# Minibinder design review: a Paenibacillus phage tail protein

The target is a phage tail protein from Paenibacillus, possibly a single domain of it.

Target sequence: MEQEQMNLIMGIGPELQFSADIKKTIRVGTVKQIKEVNELHNDGLIKIKYSLAIGTPEEKEVATAKWVEILNIICIEGFDKEEFEDSIPELMESAVERFLLGQQGAG

Starting minibinder: MSRRRRIIREQIRKYRILIRTFRRSVRSSVRFLRRFIRAYRRSSSSLRRELLRDQIRNTIKDYRAFRRLVRFFRRQLARAQAL

This is the structural model for those sequences.
């Protein structure tokens, strides 16, 4: 069995960088995991981005926690708040996109 | 006097940052939408199509909301610059 096929069965996706010092392995998510992220994304992304940009300190803290929750679902190694604070926002968005697209080429 | 001018300049700076931030989000939404639609068209799995439909719907809503925020802050910027 080829390594790529074994990775697929084990739910291991690509390794992505989030900053110079932060690399994470993205899950090939299960249906349950994809639904969880999609629900958080469906009701939360505009609120998350709005709150981080112009929210009160309390609203920013809630938005940060939601981002960390999403990143913990999609990254095999997990993700904490300190890593979120050190990560490039555009790379975090790309990671969520990769996760939600899943096994794009393999069908 | 000079404090009022500082406050107006800070507002202008803040509005420019917000416009840039939300324009970036509009562009992200377009990229996500294109990729999700492409993935939807390629998929033969009804479950995968259902999940992608939800993502597409969500991305369209986000795109529209971010565009409204850009327009709103552009209006606020124009008002502040007229002072």
């Amino acid at each position: 069995m080829e390594q790529e096929q074994m990775n697929l069965i084990m739910g291991i996706g690509p390794e992505l960088q989030f900053s110079a010092d932060i690399k994470k392995t993205i899950r090939v998510g299960t249906v349950k995991q994809i639904k969880e992220v999609n629900e958080l994304h469906n009701d939360g992304l505009i609120k998350i981005k709005y709150s981080l940009a112009i929210g009160t300190p309390e609203e920013k803290e809630v938005a940060t926690a939601k981002w960390v929750e999403i990143l913990n679902i999609i990254c095999i190694e997990g993700f904490d708040k300190e890593e979120f604070e050190d990560s490039i926002p555009e790379l975090m968005e790309s990671a969520v996109e990769r996760f939600l697209l899943g096994q794009q080429g393999a069908g | 006097m000079s404090r009022r001018r500082r406050i107006i300049r800070e507002q202008i700076r803040k509005y420019r940052i917000l416009i840039r931030t939300f324009r970036r989000s509009v562009r992200s939404s377009v990229r996500f939408l294109r990729r999700f639609i492409r993935a939807y068209r390629r998929s033969s799995s009804s479950l995968r199509r259902e999940l992608l439909r939800d993502q597409i719907r969500n991305t369209i809503k986000d795109y529209r909301a971010f565009r409204r925020l850009v327009r709103f802050f552009r209006r606020q910027l124009a008002r502040a610059q007229a002072l």

All structures and binding outcomes below are computed, and none has been measured.

## Helix 1 and the contact near target L101

Trial 1 changes binder R31→K and A39→L. Per the model, binding falls relative to the template, the best design so far and for now the starting one. R31 only grazes target E97, and A39 grazes target L101 and Q104. The variant has no reliable pose, so neither contacts nor blame can be assigned.

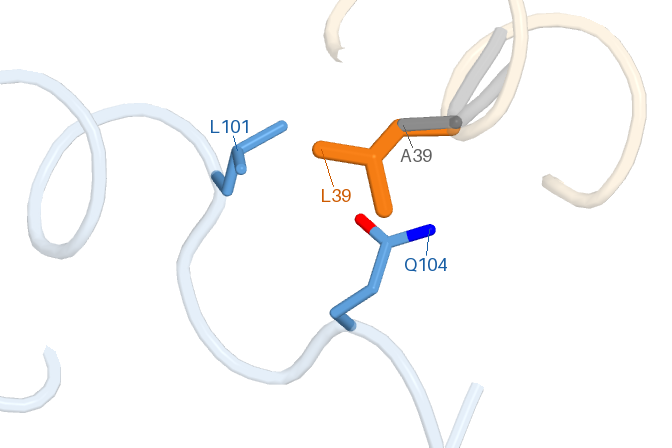
A39→L near target L101 and Q104, with the variant overlaid on the earlier pose, the old side chain gray, the new one orange and target residues blue. The close-ups each come from a single predicted structure, whose polar contacts are dashed; only those that persist from model to model count as bonds in the text.

Trial 2 builds R24→K from the template, and the variant is predicted to bind neither more nor less strongly. The change keeps the positive charge, and neither side chain holds a lasting contact with the target. The template stays.

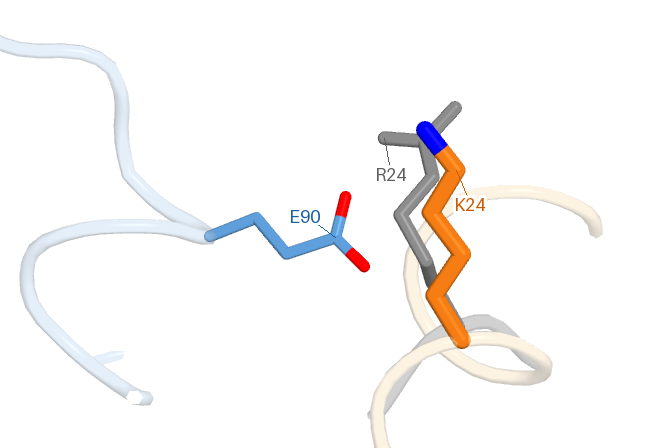
R24→K near target E90.

In trial 3, the model suggests that F22→V leaves affinity lower than before. The binder's phenylalanine lies against target Y50 and A53, while the valine variant cannot be placed with confidence. A short, branched side chain may fill this space poorly, and it also suits a helix less well.

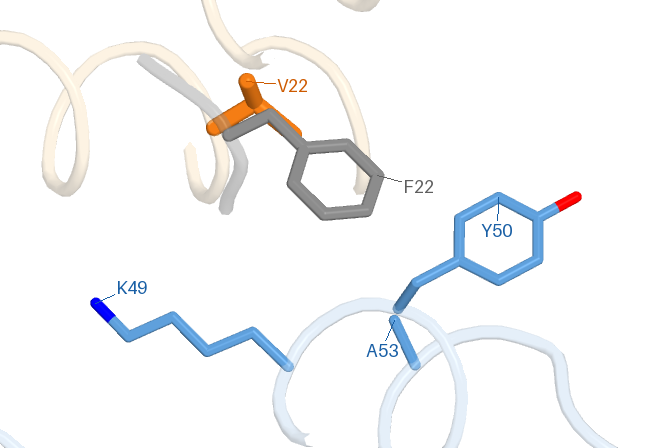
F22→V, overlaid on the earlier pose, with target K49, Y50 and A53.

Trial 4 combines R24→K with R48→M, and the variant is predicted to be a weaker binder than the template. Binder R24 has no stable contact, whereas R48, on helix 2, hydrogen-bonds to the backbone of target L101. Methionine cannot make that bond. Since R24→K alone is neutral, R48→M or the pairing is suspect, but the uncertain pose leaves the cause open.

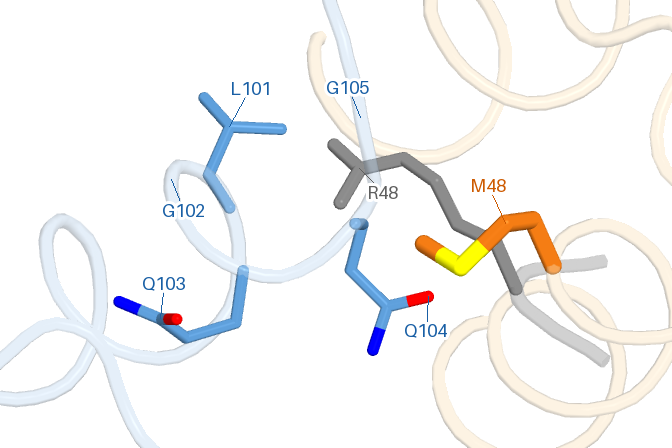
R48→M beside target L101 through G105.

In trial 5, the S28→T variant performs on par with the template in the prediction. The binder's serine hydrogen-bonds to target E93, which threonine only brushes, so the bond appears dispensable. The starting design remains the template.

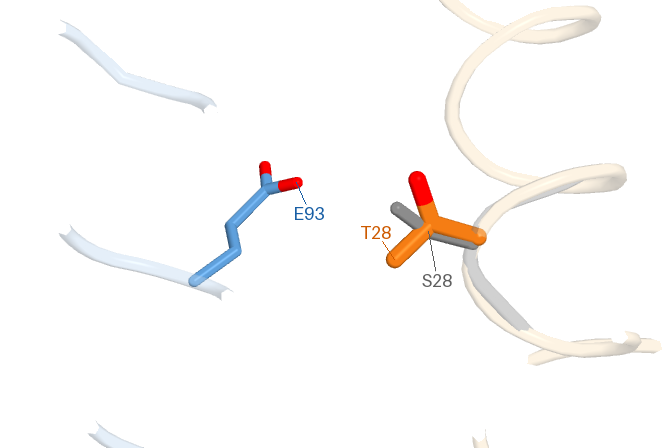
S28→T beside target E93.

## The middle of the interface, around target N42 and E97

Trial 6 makes D62→H on helix 2, and modelled binding moves sharply upward. The aspartate rests against target L45. Histidine keeps that contact, packs against target N42 and hydrogen-bonds to its backbone. A largely uncharged ring probably suits the neighboring leucine better than a carboxylate, which is costly to shield from water.

Contacts also shift elsewhere. Binder I17, L18 and F22 gain packing on target I54, Y50 and I46, respectively, while binder A65 leaves target I46 and binder L69 leaves target Y50. This variant becomes the template.

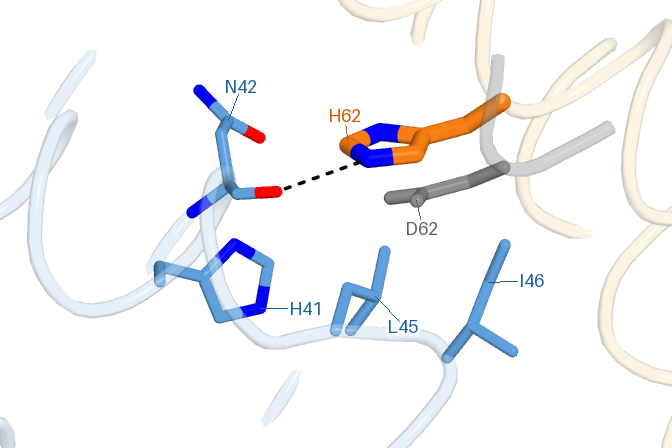
D62→H among target H41, N42, L45 and I46.

Trial 7 builds F32→W and R35→N from the new template, giving a stronger predicted binder. The phenylalanine packs against target E93 and E97, whereas the larger tryptophan covers target H41, V96 and E97. At binder position 35, arginine's packing and salt bridge with target E97 give way to a hydrogen bond from asparagine. Binder F36 also loses contact with that glutamate.

The broader ring may bury more nonpolar surface, but neither change is tested alone, so the credit belongs to the pair. Both are carried forward.

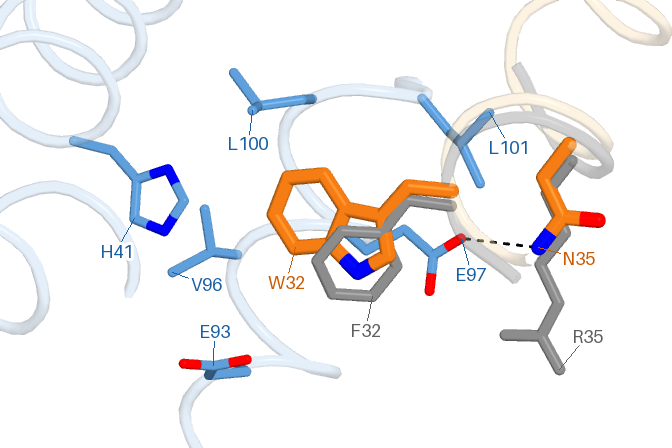
F32→W and R35→N with target H41, E93, V96, E97, L100 and L101.

## The edge at target I54

In trial 8, the model suggests that K14→E with I17→F leaves affinity much lower than before. Binder K14 and I17 both lie against target I54, and neither replacement keeps a stable contact. Packing of binder L18, S25 and H62 on target Y50, K49 and N42, respectively, also disappears, despite new contacts with target K49 and E93.

Glutamate offers less hydrocarbon than lysine and brings negative charge toward an acidic target, while phenylalanine may be the wrong shape. Either could explain the loss, and neither is kept.

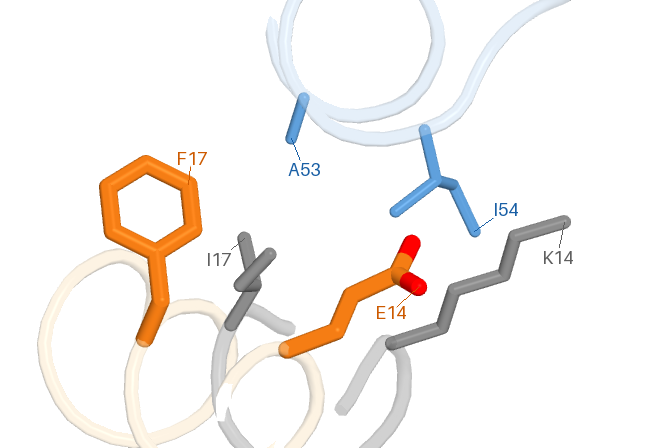
K14→E and I17→F near target A53 and I54.

## Helix 2 along target I34, N38 and Q104

Trial 9 makes Q55→F, and the variant is predicted to be a stronger binder than the template. The glutamine hydrogen-bonds to target N38 and packs against N38 and L100. Phenylalanine gives up the bond, keeps the packing and also reaches target I34. A nonpolar ring plausibly fits well between an isoleucine and a leucine.

Binder D54 picks up a hydrogen bond to target N38. Meanwhile, binder L47 loses contact with target V31, and binder H62 loses its bond to the backbone of target N42. This variant becomes the template.

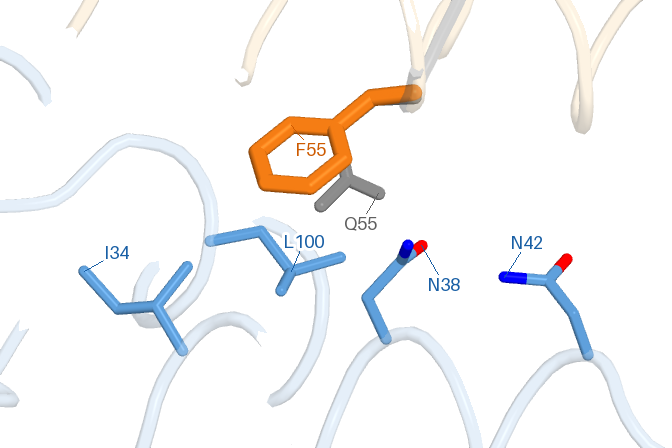
Q55→F among target I34, N38, N42 and L100.

In trial 10, the variant with R48→Q and N58→Q performs level with the template in the prediction. Binder Q48 keeps arginine's hydrogen bond and packing with target Q104 but loses the bond to the target L101 backbone. Binder Q58 only skims target N42, where asparagine packs, and both it and binder D54 go without their bonds to target N38. New packing from binder T21, W32 and N35 may compensate. The template stays.

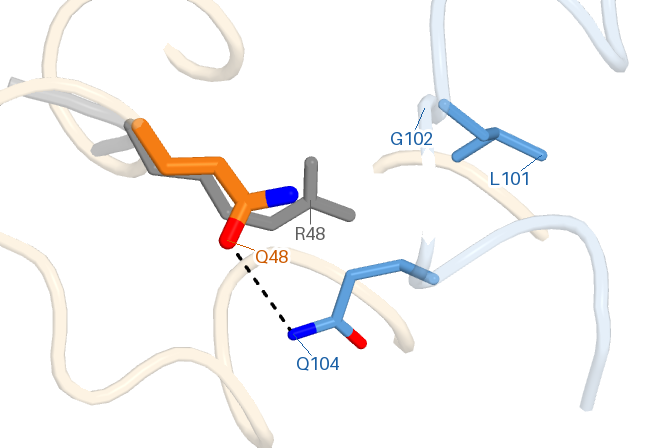
R48→Q beside target L101, G102 and Q104.

## The patch at target I46 and K49

Trial 11 changes F22→D and F66→N, and per the model, binding drops steeply. The two binder rings, one from each helix, meet target I46 and K49, and F66 also covers target L45. The variant has no dependable pose. Small polar side chains probably leave this nonpolar patch poorly covered, though the effects of the two changes cannot be separated. Both are discarded.

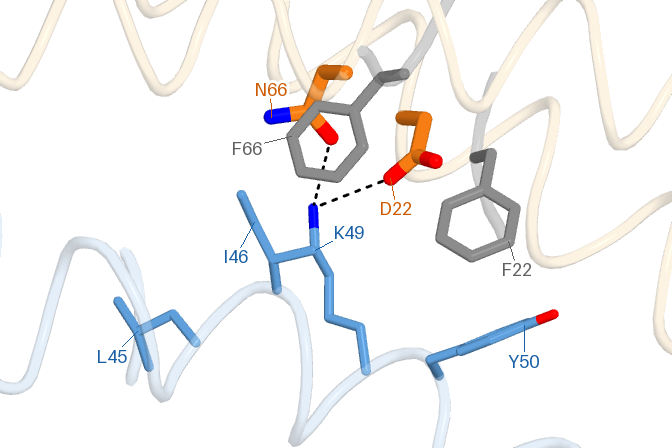
F22→D and F66→N with target L45, I46, K49 and Y50.

## Around target E97, N42 and N38

Trial 12 builds R31→Y from the template, with no clear gain or loss in predicted binding. The binder's arginine now forms a salt bridge with target E97. Tyrosine packs against that residue instead, and binder F36 regains contact with it. Either the packing makes up for the charge pair or the pair contributes little. The template stays.

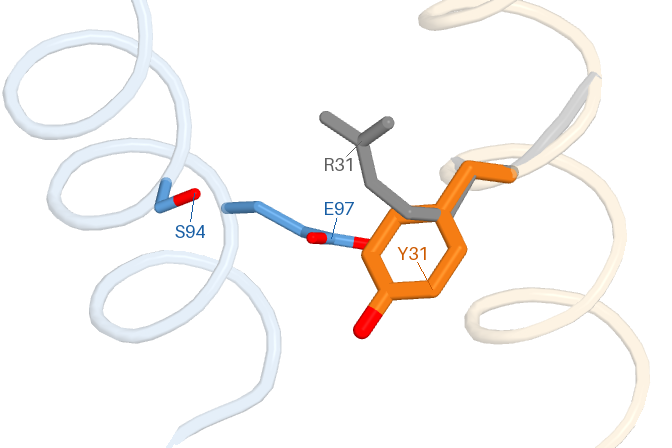
R31→Y near target S94 and E97.

In trial 13, the model suggests that H62→F leaves affinity about where it was. Phenylalanine preserves the packing on target N42 and L45 but cannot make histidine's hydrogen bond to N42. Binder D54 and N58 lose their bonds to target N38, N58 leaves target N42, and binder W32 gains contact with target L100. The earlier benefit at position 62 therefore seems to come from adding a ring or removing aspartate, more than from hydrogen bonding. H62 stays.

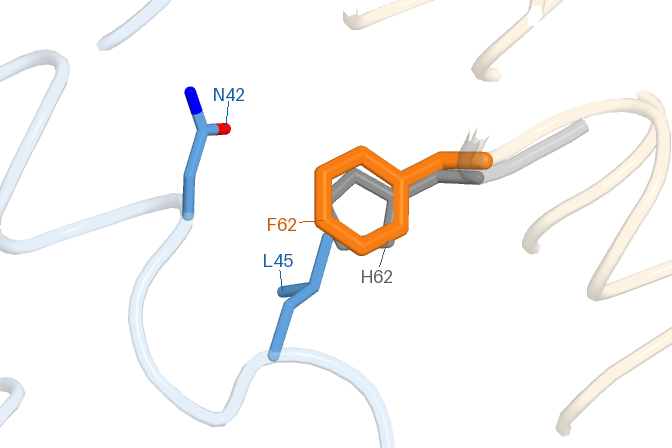
H62→F against target N42 and L45.

Trial 14 makes D54→T, and the variant is predicted to bind much like the template. The binder's aspartate hydrogen-bonds to target N38, which threonine hardly reaches. Binder R48 also loses its bond to target Q104, while binder W32 gains packing on target E93. The bond to N38 appears to add little, and the change is not adopted.

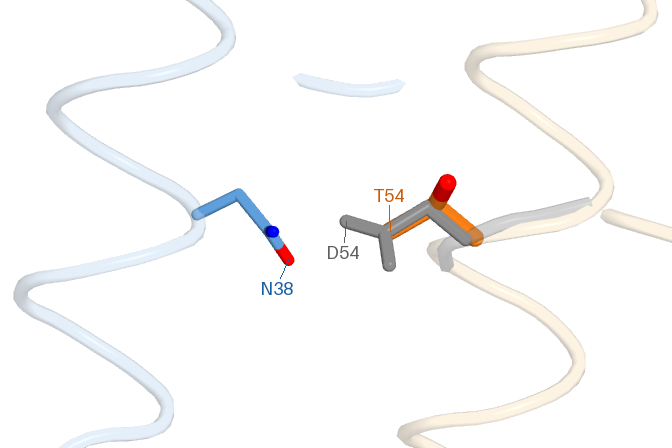
D54→T beside target N38.

## The ends of the interface, at target Q104 and I54

In trial 15, the R48→M variant performs on par with the template in the prediction. Methionine gives up arginine's hydrogen bonds to target L101 and Q104 and barely meets either residue, while binder T21 gains packing on target A53. This differs from trial 4, where the same change accompanies R24→K on the starting design. The improved template may depend less on this end of the interface, though that is an inference. R48 stays.

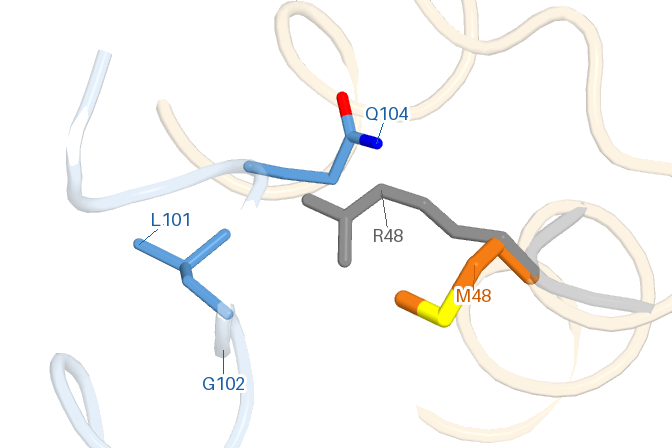
R48→M near target L101, G102 and Q104.

Trial 16 changes K14→R, and modelled binding moves neither up nor down. Both long, positive side chains lie against target I54, which likely makes them interchangeable. New contacts from binder T21 to target A53 and from binder S28 to target E93 bring no clear benefit, so the template stays.

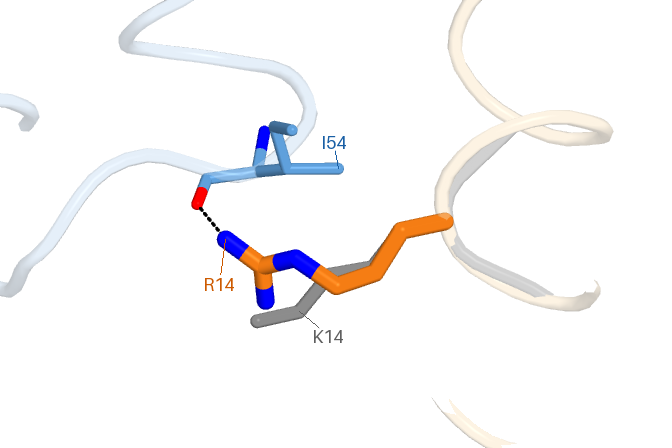
K14→R against target I54.

## Helix 1 at target E97 and Y50

Trial 17 builds R31→N from the template, and the variant is predicted to be neither stronger nor weaker. The short asparagine loses the salt bridge and only grazes target E97, and binder R48 loses its hydrogen bond to target Q104. Together with the tyrosine result, this suggests that the salt bridge is optional. R31 stays.

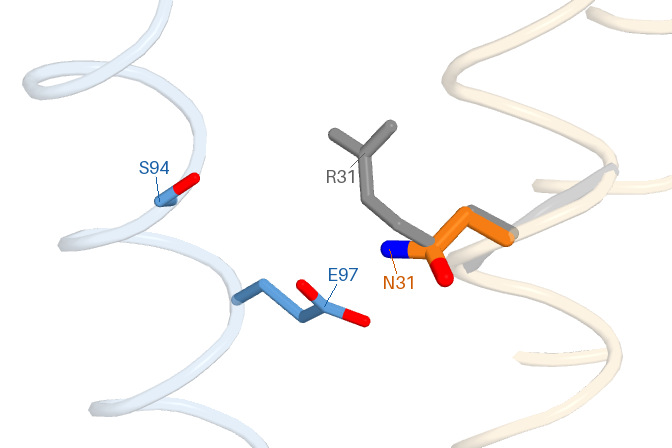
R31→N near target S94 and E97.

In trial 18, the model suggests that F22→Y with F73→Q leaves affinity essentially unchanged. Binder F22 packs on target I46 and K49, whereas the tyrosine only brushes target Y50. Binder F73 just touches Y50, and its replacement has no lasting contact. Binder T21 gains packing on target K49 and binder S28 bonds to target E93, while binder R31 loses its salt bridge. The contacts do not clearly explain why losing the F22 packing is tolerated. Neither change is kept.

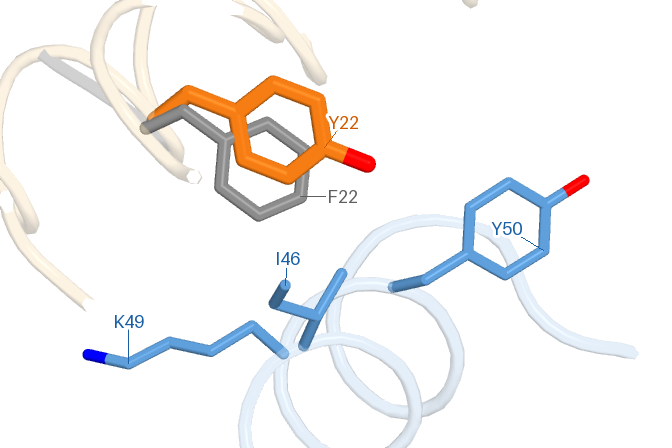
F22→Y with target I46, K49 and Y50.

## The resulting design

The best design is the template from trial 9, carrying F32→W, R35→N, Q55→F and D62→H. It is predicted to bind far better than the starting design, and its interface is modelled with confidence.

Final minibinder: MSRRRRIIREQIRKYRILIRTFRRSVRSSVRWLRNFIRAYRRSSSSLRRELLRDFIRNTIKHYRAFRRLVRFFRRQLARAQAL

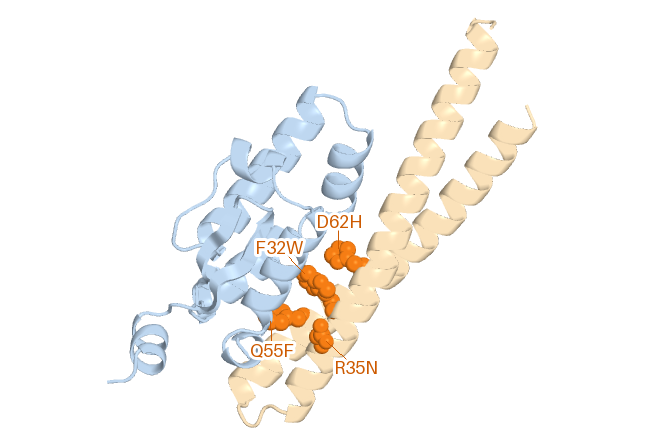
The final complex, with the target pale blue, the binder pale orange and side chains that differ from the start as orange spheres.

## What this target wants

The predictions favor aromatic side chains over the target's nonpolar patches. On binder helix 2, they favor phenylalanine at 55, between target I34 and L100, and histidine or phenylalanine at 62, against target N42 and L45. On helix 1, they favor W32 and N35 as a pair, with the tryptophan across target H41, V96 and E97.

They also favor keeping an aromatic residue at binder 22 and retaining F66 over target L45, I46 and K49, although F66 is never changed alone. Beside target I54, the supported arrangement is binder I17 with lysine or arginine at 14.

Polar contacts look more negotiable. On the templates tested, those from binder positions 28, 31, 48 and 54 can each be lost with little predicted effect.

The predictions argue against aspartate at binder 62, valine at 22, and the pairs D22 with N66 and E14 with F17. On the starting design, they also disfavor K31 with L39 and K24 with M48.